Replacing residues in a minibinder against a Brucella DUF1801 protein

The target is a DUF1801 domain-containing protein from Brucella, or possibly one domain of it: MSSIKVDALLEGVREFHNEQFDTVQRLREMVLASGDPVREHVKFGGILFSARADFCGIFSFKDHLNLEFSHGATFLDPYGLLRGAGSLRRHIRLQQFSDIESKHVSYYIRIARQIADH

The starting minibinder: MPTEEEKARVLDAFLTFRGHLARALRSIEEDGEPPDDEELEEFKRGKVDFERATGLSAIRLVKIWLDEGQAAARAVAAEKGAEFPSFDELD

Here is the predicted structure of the unmutated complex.
Amino acid sequence: MSSIKVDALLEGVREFHNEQFDTVQRLREMVLASGDPVREHVKFGGILFSARADFCGIFSFKDHLNLEFSHGATFLDPYGLLRGAGSLRRHIRLQQFSDIESKHVSYYIRIARQIADH
Amino acid sequence: MPTEEEKARVLDAFLTFRGHLARALRSIEEDGEPPDDEELEEFKRGKVDFERATGLSAIRLVKIWLDEGQAAARAVAAEKGAEFPSFDELD
């Protein structure tokens, strides 16, 4: 069950960034399905997902989405798609719905969840 | 008197800018690192987009918030038809 704040954020995406709405919802569904339990909340203007701690987030920008991984610097990155320069956080930039498949999002969510369990 | 649609657009612009600011500050507070180039670019773009959408100076609003508090910043925004949630209620 989503919170009032998550619902409000999603309604904002639908109204003001409609081209991103289906992508956001699919990413959200994939992260929520990555394990039990995964909880979601609004933080930093996006949706953050936690198991033991926050491990993944979805952030909407004017012309793209970032799917962020709290410990992405530790991932094996065979596709070379992780962006970011910080000590731990990395993200994948998504510009359209088909990027979910073509940028191997299911792999990155799987490894993010495995690491979050430890 | 602003329409409900105009109020919603200003609120969306405010929440978007607040998110950019919060993410830039997260790098300093949680990671002990300055924001990276991508975070800085998104913050700068968010500032421009906010100012274009609302007619409000993002820097001036933040300065009022820091100097005089949330109530003063919200009062200035309200003069432009914006009804913002408090900055503490958002990440």
């Amino acid at each position: 069950m989503s919170s009032i704040k998550v619902d409000a954020l999603l309604e904002g995406v639908r109204e003001f960034h409609n081209e991103q709405f289906d992508t956001v919802q699919r990413l959200r569904e994939m992260v929520l399905a990555s394990g039990d339990p995964v909880r979601e909340h609004v933080k930093f203007g996006g949706i953050l997902f936690s198991a033991r701690a926050d491990f993944c987030g979805i952030f909407s920008f004017k012309d793209h989405l970032n799917l962020e991984f709290s410990h992405g610097a530790t991932f094996l990155d065979p596709y070379g798609l992780l962006r970011g320069a910080g000590s731990l956080r990395r993200h994948i930039r998504l510009q359209q719905f088909s990027d979910i498949e073509s940028k191997h999002v299911s792999y990155y969510i799987r490894i993010a969840r495995q690491i979050a369990d430890h | 008197m602003p329409t409900e649609e105009e109020k919603a657009r200003v609120l969306d612009a405010f929440l978007t800018f607040r998110g950019h600011l919060a993410r830039a500050l997260r790098s300093i507070e949680e990671d002990g690192e300055p924001p990276d180039d991508e975070e800085l670019e998104e913050f700068k773009r968010g500032k421009v987009d906010f100012e274009r959408a609302t007619g409000l100076s993002a820097i001036r609003l933040v300065k009022i918030w820091l100097d005089e508090g949330q109530a003063a910043a919200r009062a200035v925004a309200a003069e432009k038809g914006a009804e913002f949630p408090s900055f503490d209620e958002l990440d």

All structures and binding effects here are computed, not observed in experiments.

1. Q: The binder's Glu33 rests against target Ser87, Glu38 bonds with target His91 and Arg93, Arg45 pairs with target Asp63, and Asp91 grazes target Val42 and Lys43. How would binding shift with E33H/E38K/R45K/D91F?
A: It is predicted to weaken greatly, and the variant cannot be placed reliably on the target. Lys38 may be repelled by Arg93, though any of the replacements could be responsible.

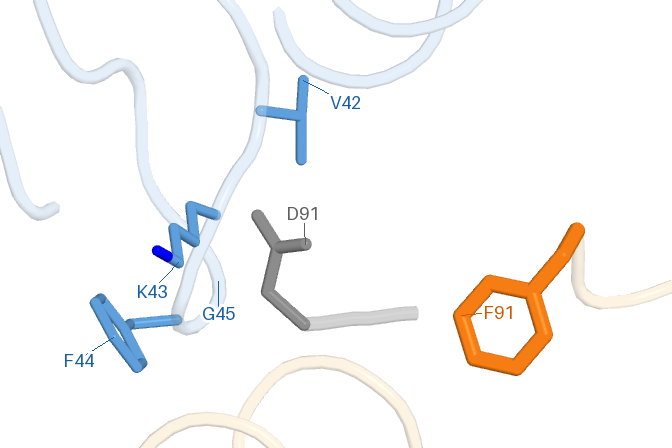
D91F near target Val42, Lys43, Phe44 and Gly45, with the old side chain gray, the new one orange and target residues blue. Dashes in these pictures mark polar contacts in a single prediction; only those that persist from model to model count as bonds in the text.

2. Q: The binder's Leu15 and Glu89 have no lasting contact with the target. Say we engineer L15W/E89D into the starting design: gain, loss or no real change?
A: A predicted loss, with no dependable binding arrangement. Neither old residue had a steady contact to lose, so the contacts offer no explanation.

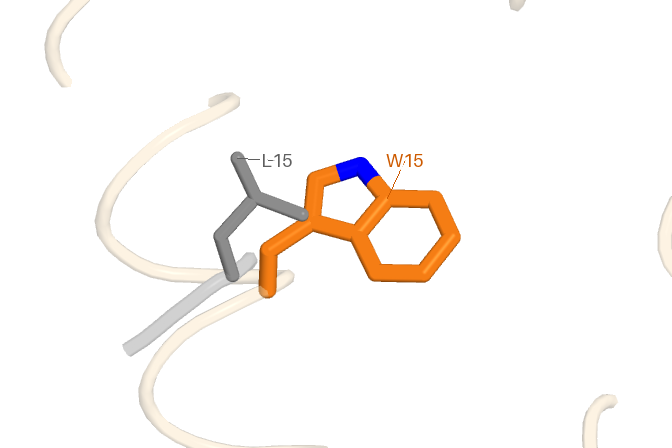
L15W, with no target residue close enough to draw.

3. Q: Rate L15W alone, at that same unengaged position in the binder's first helix: helps, hurts or neutral?
A: It is predicted to hurt, and the placement is again uncertain. The bulky ring is therefore enough to set the starting design back without E89D.

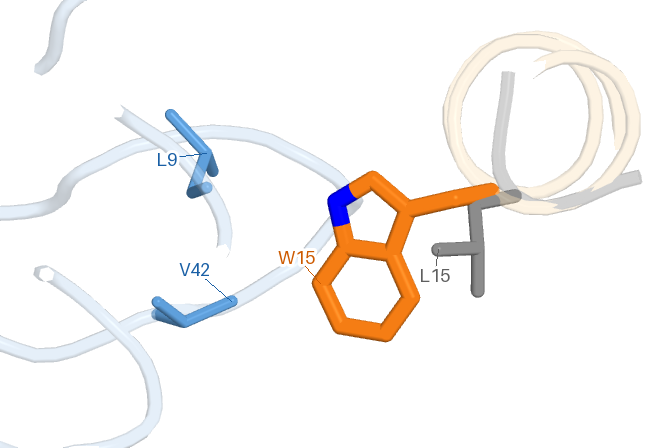
L15W with target Leu9 and Val42.

4. Q: The binder's Asp12 lies against target Phe16, His20 and Glu42 against target Phe61, and Glu33 against target Ser87. How would binding respond to D12A/H20E/E33D/E42F?
A: It would likely weaken, and no trustworthy complex emerges. Putting a charged glutamate beside Phe61 may be costly, but its effect cannot be separated from the others. The starting design remains the best design so far.

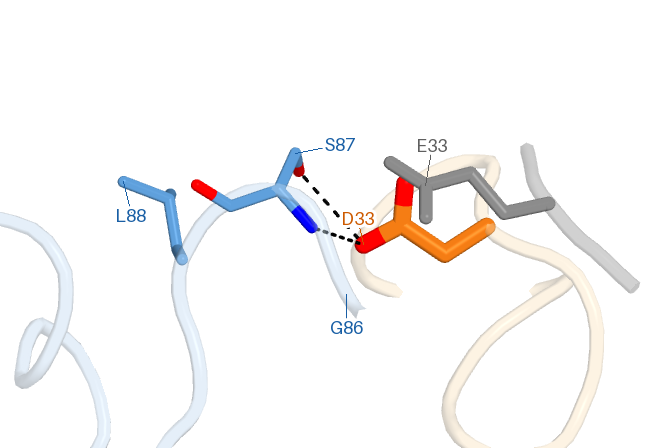
E33D beside target Gly86, Ser87 and Leu88.

5. Q: In the binder's first helix, Leu11, Leu15 and Thr16 make no steady target contact, and Ser27 only brushes target Arg89. Does L11R/L15W/T16D/S27T bring a gain, a loss or no real change?
A: A predicted gain, making this the best design so far. The binder shifts, and Trp15 settles against target Gly12, Val13, Phe16, His17 and Phe61, with a hydrogen bond to Ser60. Arg11 leans on target Phe16, Asp16 hydrogen-bonds to the backbone of target Lys62, and Thr27 stays unengaged. Since L15W alone fared worse, the ring probably needs one or more of its companions to exploit this largely nonpolar patch.

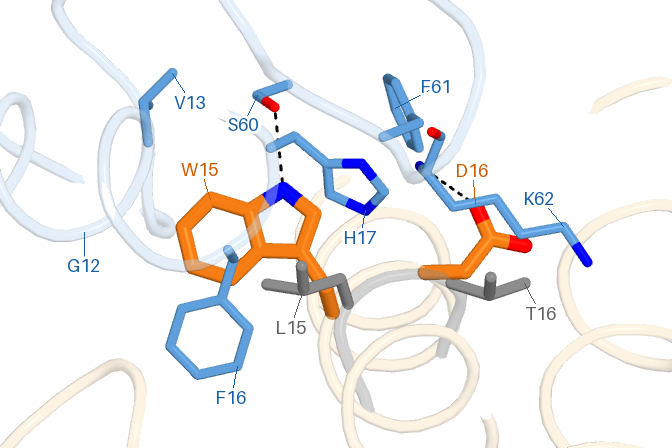
L15W and T16D among target Gly12, Val13, Phe16, His17, Ser60, Phe61 and Lys62.

6. Q: Glu42, in the binder's second helix, now forms a salt bridge with target Arg93. Does E42Q help, hurt or make no difference?
A: It is expected to hurt. Gln42 hardly reaches Arg93. Glutamine keeps the size of glutamate but drops the charge, which suggests that the charge is what counts.

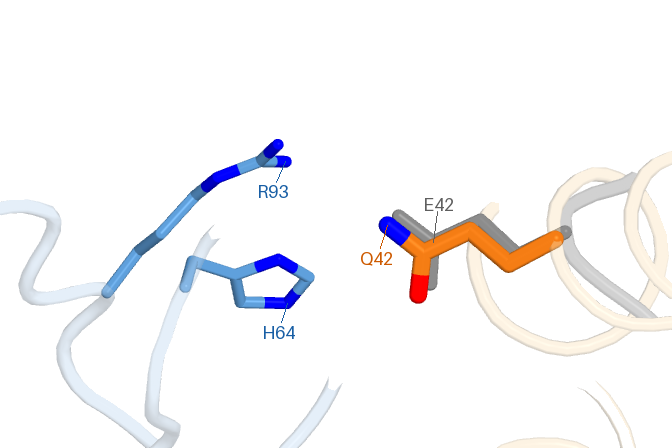
E42Q near target His64 and Arg93.

7. Q: The binder's Asp31 pairs with target Arg89, Glu33 hydrogen-bonds to target Ser87, Glu38 bridges to target Arg83 and Arg93, and Asp88 is free. How would binding shift with D31N/E33L/E38D/D88P?
A: It would probably weaken sharply, and the binder's position becomes uncertain. Neutralizing or shortening the acids that face this arginine-rich surface is a plausible cause, though no replacement is isolated.

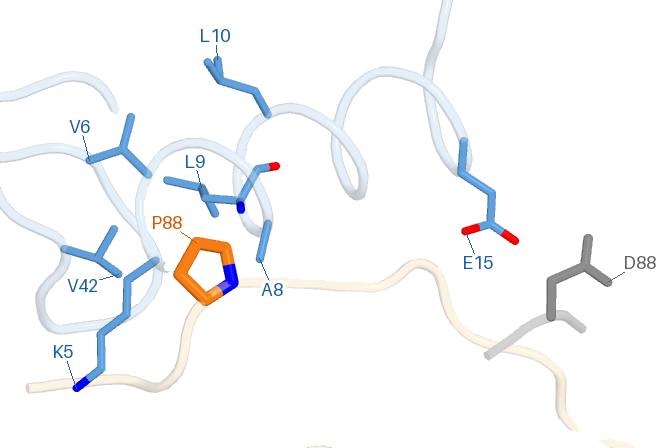
D88P with target residues including Lys5, Leu9, Glu15 and Val42.

8. Q: The binder's Trp15 covers the patch around target Phe16, and Asp16 bonds to the backbone of target Lys62. Say we introduce W15R/D16E: gain, loss or no real change?
A: A large predicted loss, without a credible bound arrangement. Charged arginine is probably a poor substitute for a ring on this patch, and the longer glutamate may misplace the backbone bond.

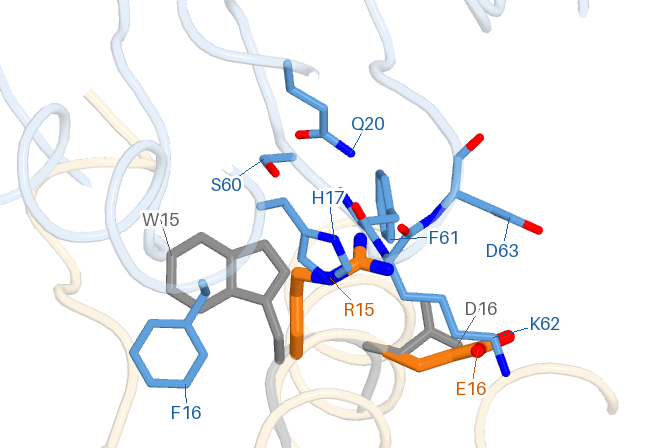
W15R and D16E near target Phe16, His17, Ser60, Phe61 and Lys62.

9. Q: The binder's Trp15 lies on that same patch, Gly19 skims target Ser60 and Phe61, Glu38 pairs with target Arg83 and Arg93, and Asp88 is unengaged. How would you rate W15Y/G19F/E38Q/D88Y?
A: It hurts badly in the prediction, which finds no reliable placement. Phenylalanine may not fit where glycine sat, and Gln38 cannot form salt bridges, but the blame cannot be divided.

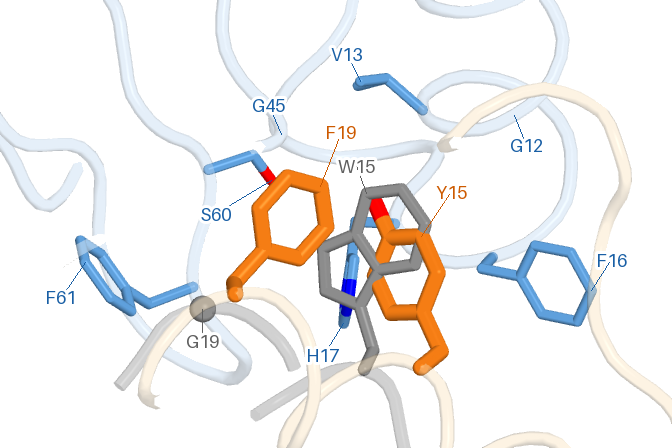
W15Y and G19F with target Val13, Phe16, His17, Gly45, Ser60 and Phe61.

10. Q: The binder's Gly19 only skims target Ser60 and Phe61. What would G19A alone do to binding?
A: It would probably strengthen it, and this becomes the best design so far. Ala19 nestles against Phe61 as the binder shifts. The binder's Arg23 also meets Phe61 and its Leu90 reaches target Phe44, while Trp15 leaves Ser60 and Phe61. The methyl group likely fills a small gap, and alanine also stabilizes helices better than glycine.

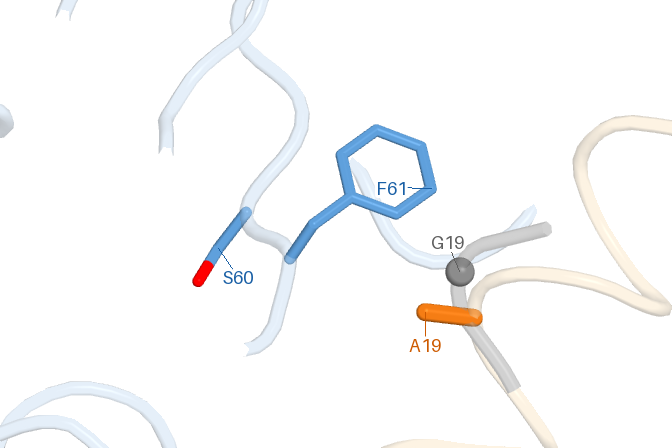
G19A beside target Ser60 and Phe61.

11. Q: The binder's Glu42 still pairs with target Arg93. Is E42I a gain, a loss or no real change?
A: A large predicted loss. Ile42 makes no lasting contact, the binder moves, and the links from its Asp36 to target Ala85 and its Glu38 to target Arg83 disappear. Together with E42Q, this points to a need for negative charge here.

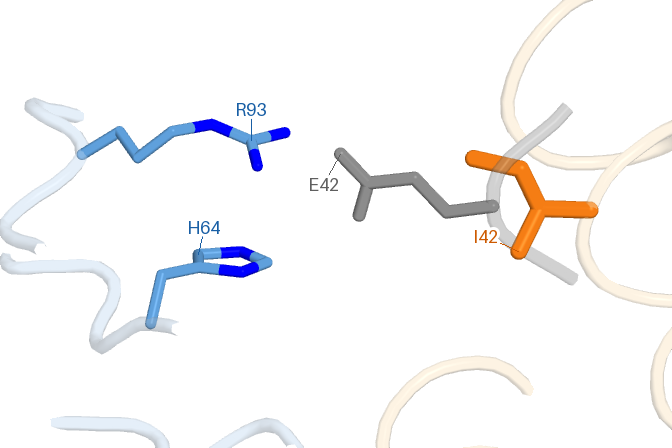
E42I near target His64 and Arg93.

12. Q: The binder's Trp15 rests on target Gly12 and Phe16, while Glu38 bonds with target Arg83 and His91. Rate W15Q/E38T: helps, hurts or neutral?
A: It is predicted to hurt greatly. Gln15 only grazes Phe16, and Thr38 has no steady partner. Losing the broad ring and losing the long acid probably both contribute.

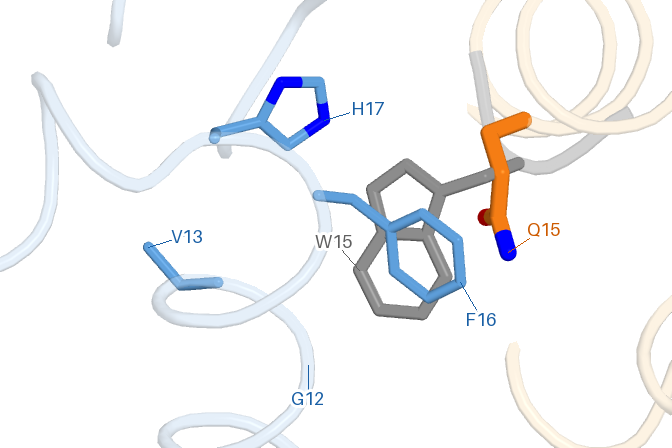
W15Q facing target Gly12, Val13, Phe16 and His17.

13. Q: The binder's Asp12 lightly touches target Phe16, and Pro34, in a loop, has no steady contact. How would binding shift with D12A/P34E?
A: It would likely strengthen, and the variant is carried forward as the best design so far. Ala12 sits against Phe16, the binder's Trp15 now reaches target Leu9, and Glu34 stays unengaged. A methyl group plausibly suits an aromatic neighbor better than a carboxylate does, although P34E may contribute indirectly.

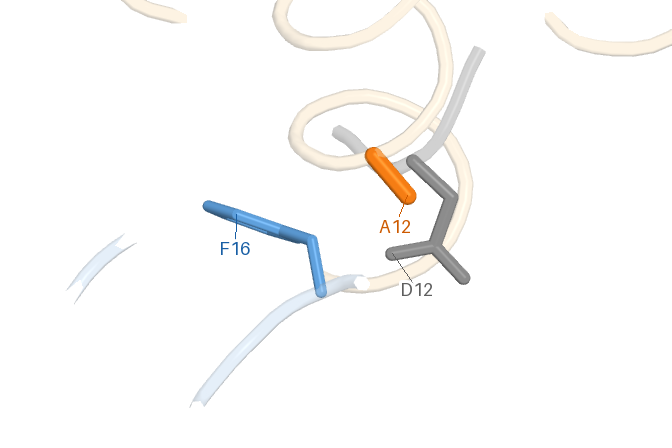
D12A next to target Phe16.

14. Q: The binder's Arg18 brushes target Gly45, and Glu38 holds target Arg83 and His91. Say we build in R18E/E38Y: gain, loss or no real change?
A: A large predicted loss. Glu18 finds no partner, while Tyr38 hydrogen-bonds to target His64 and Asn66 and leans on His91. These new contacts may not repay the lost salt bridge with Arg83, though the charge reversal at binder position 18 could also matter.

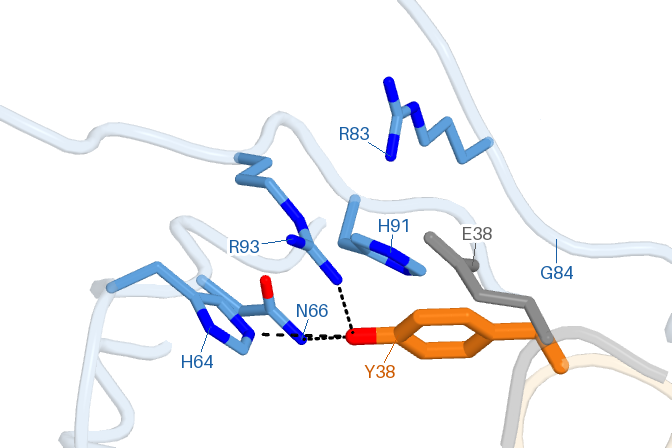
E38Y among target His64, Asn66, Arg83, His91 and Arg93.

15. Q: The binder's Trp15 now spans target Leu9, Gly12, Val13 and Phe16. Does W15Y alone help, hurt or leave things level?
A: It is predicted to be about neutral, so Trp15 stays. Tyr15 lies against target Gly12, Phe16 and His17 and hydrogen-bonds to the backbone of Val13. Either large ring apparently serves in this setting, which hints that the other replacements drove the loss in variant 9.

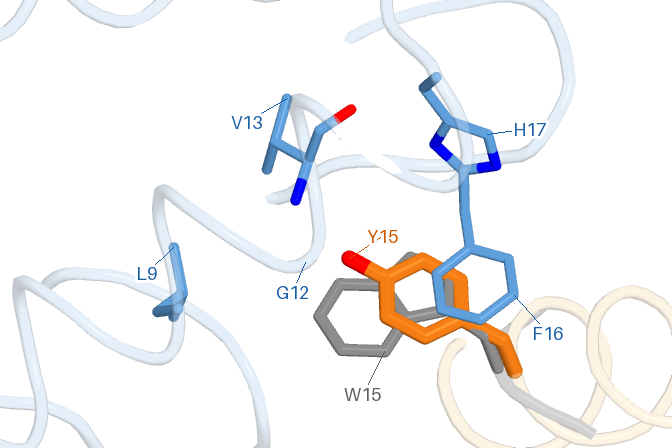
W15Y with target Leu9, Gly12, Val13, Phe16 and His17.

16. Q: Lys47, in the binder's second helix, makes no steady target contact. How would binding respond to K47A?
A: It would probably strengthen, making this the best design so far. Ala47 is also unengaged. Elsewhere, the binder's Glu33 gains contact with target Gly86, and its Arg11 loses a salt bridge with target Glu15. The contacts do not explain the gain, so any effect is presumably indirect.

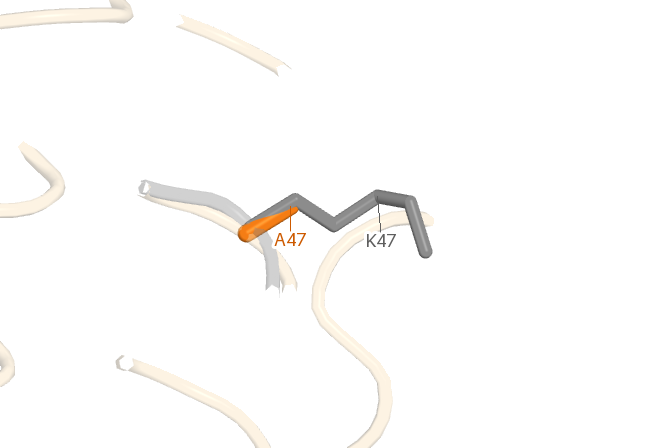
K47A, with no target residue near enough to draw.

17. Q: The binder's Arg11, Ala22 and Arg23 lie against target Phe16, Phe44 and Phe61, respectively, and Glu89 touches target Lys43 and bonds to the backbone of Phe44. Would R11W/A22I/R23D/E89F give a gain, a loss or no real change?
A: A large predicted loss. Trp11 and Ile22 keep the old partners, but Asp23 leaves Phe61 and only grazes target Arg89, and Phe89 bonds backbone to backbone with target Gly45. The binder shifts, breaking the bond from its Glu30 to target Lys43 and that from its Glu33 to the backbone of target Ser87. Added bulk and the lost Phe61 contact may both be at fault.

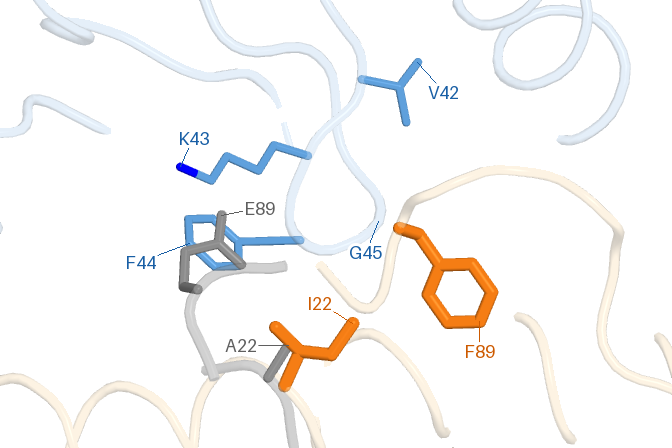
E89F and A22I beside target Val42, Lys43, Phe44 and Gly45.

The best design overall is variant 16, which carries L11R/D12A/L15W/T16D/G19A/S27T/P34E/K47A. It is predicted to bind far better than the start, with a confidently modelled interface: MPTEEEKARVRAAFWDFRAHLARALRTIEEDGEEPDDEELEEFKRGAVDFERATGLSAIRLVKIWLDEGQAAARAVAAEKGAEFPSFDELD

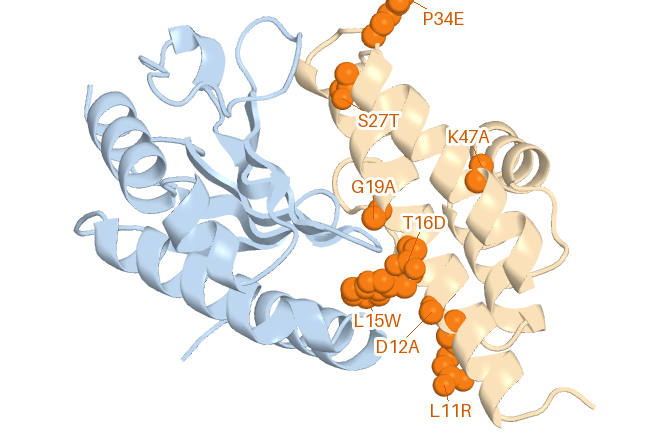
The final complex, with the target pale blue, the binder pale orange and side chains that differ from the start as orange spheres.

For this target, the predictions favor a first helix that covers the target's phenylalanines. Binder position 15 suits tryptophan or tyrosine against target Phe16, although tryptophan was favored only alongside neighboring replacements. Small alanines fit at binder positions 12, 19 and 22, facing target Phe16, Phe61 and Phe44, respectively. The binder's His20 and Arg23 also cover Phe61, and its Arg26 lies on Phe44 and pairs with target Glu68.

The predictions also favor acids facing the target's positive charges: binder Glu42 with Arg93, Glu38 with Arg83, Asp31 with Arg89, and Glu30 with Lys43. The binder's Glu33 and Asp36 add hydrogen bonds to the target loop from Ala85 to Ser87. The clearest thing to avoid is removing the charge at binder position 42. Variants that replace the binder's Glu38, put arginine or glutamine at its position 15, or add bulk at 19 or 22 also fare worse in the predictions, though always with other replacements present.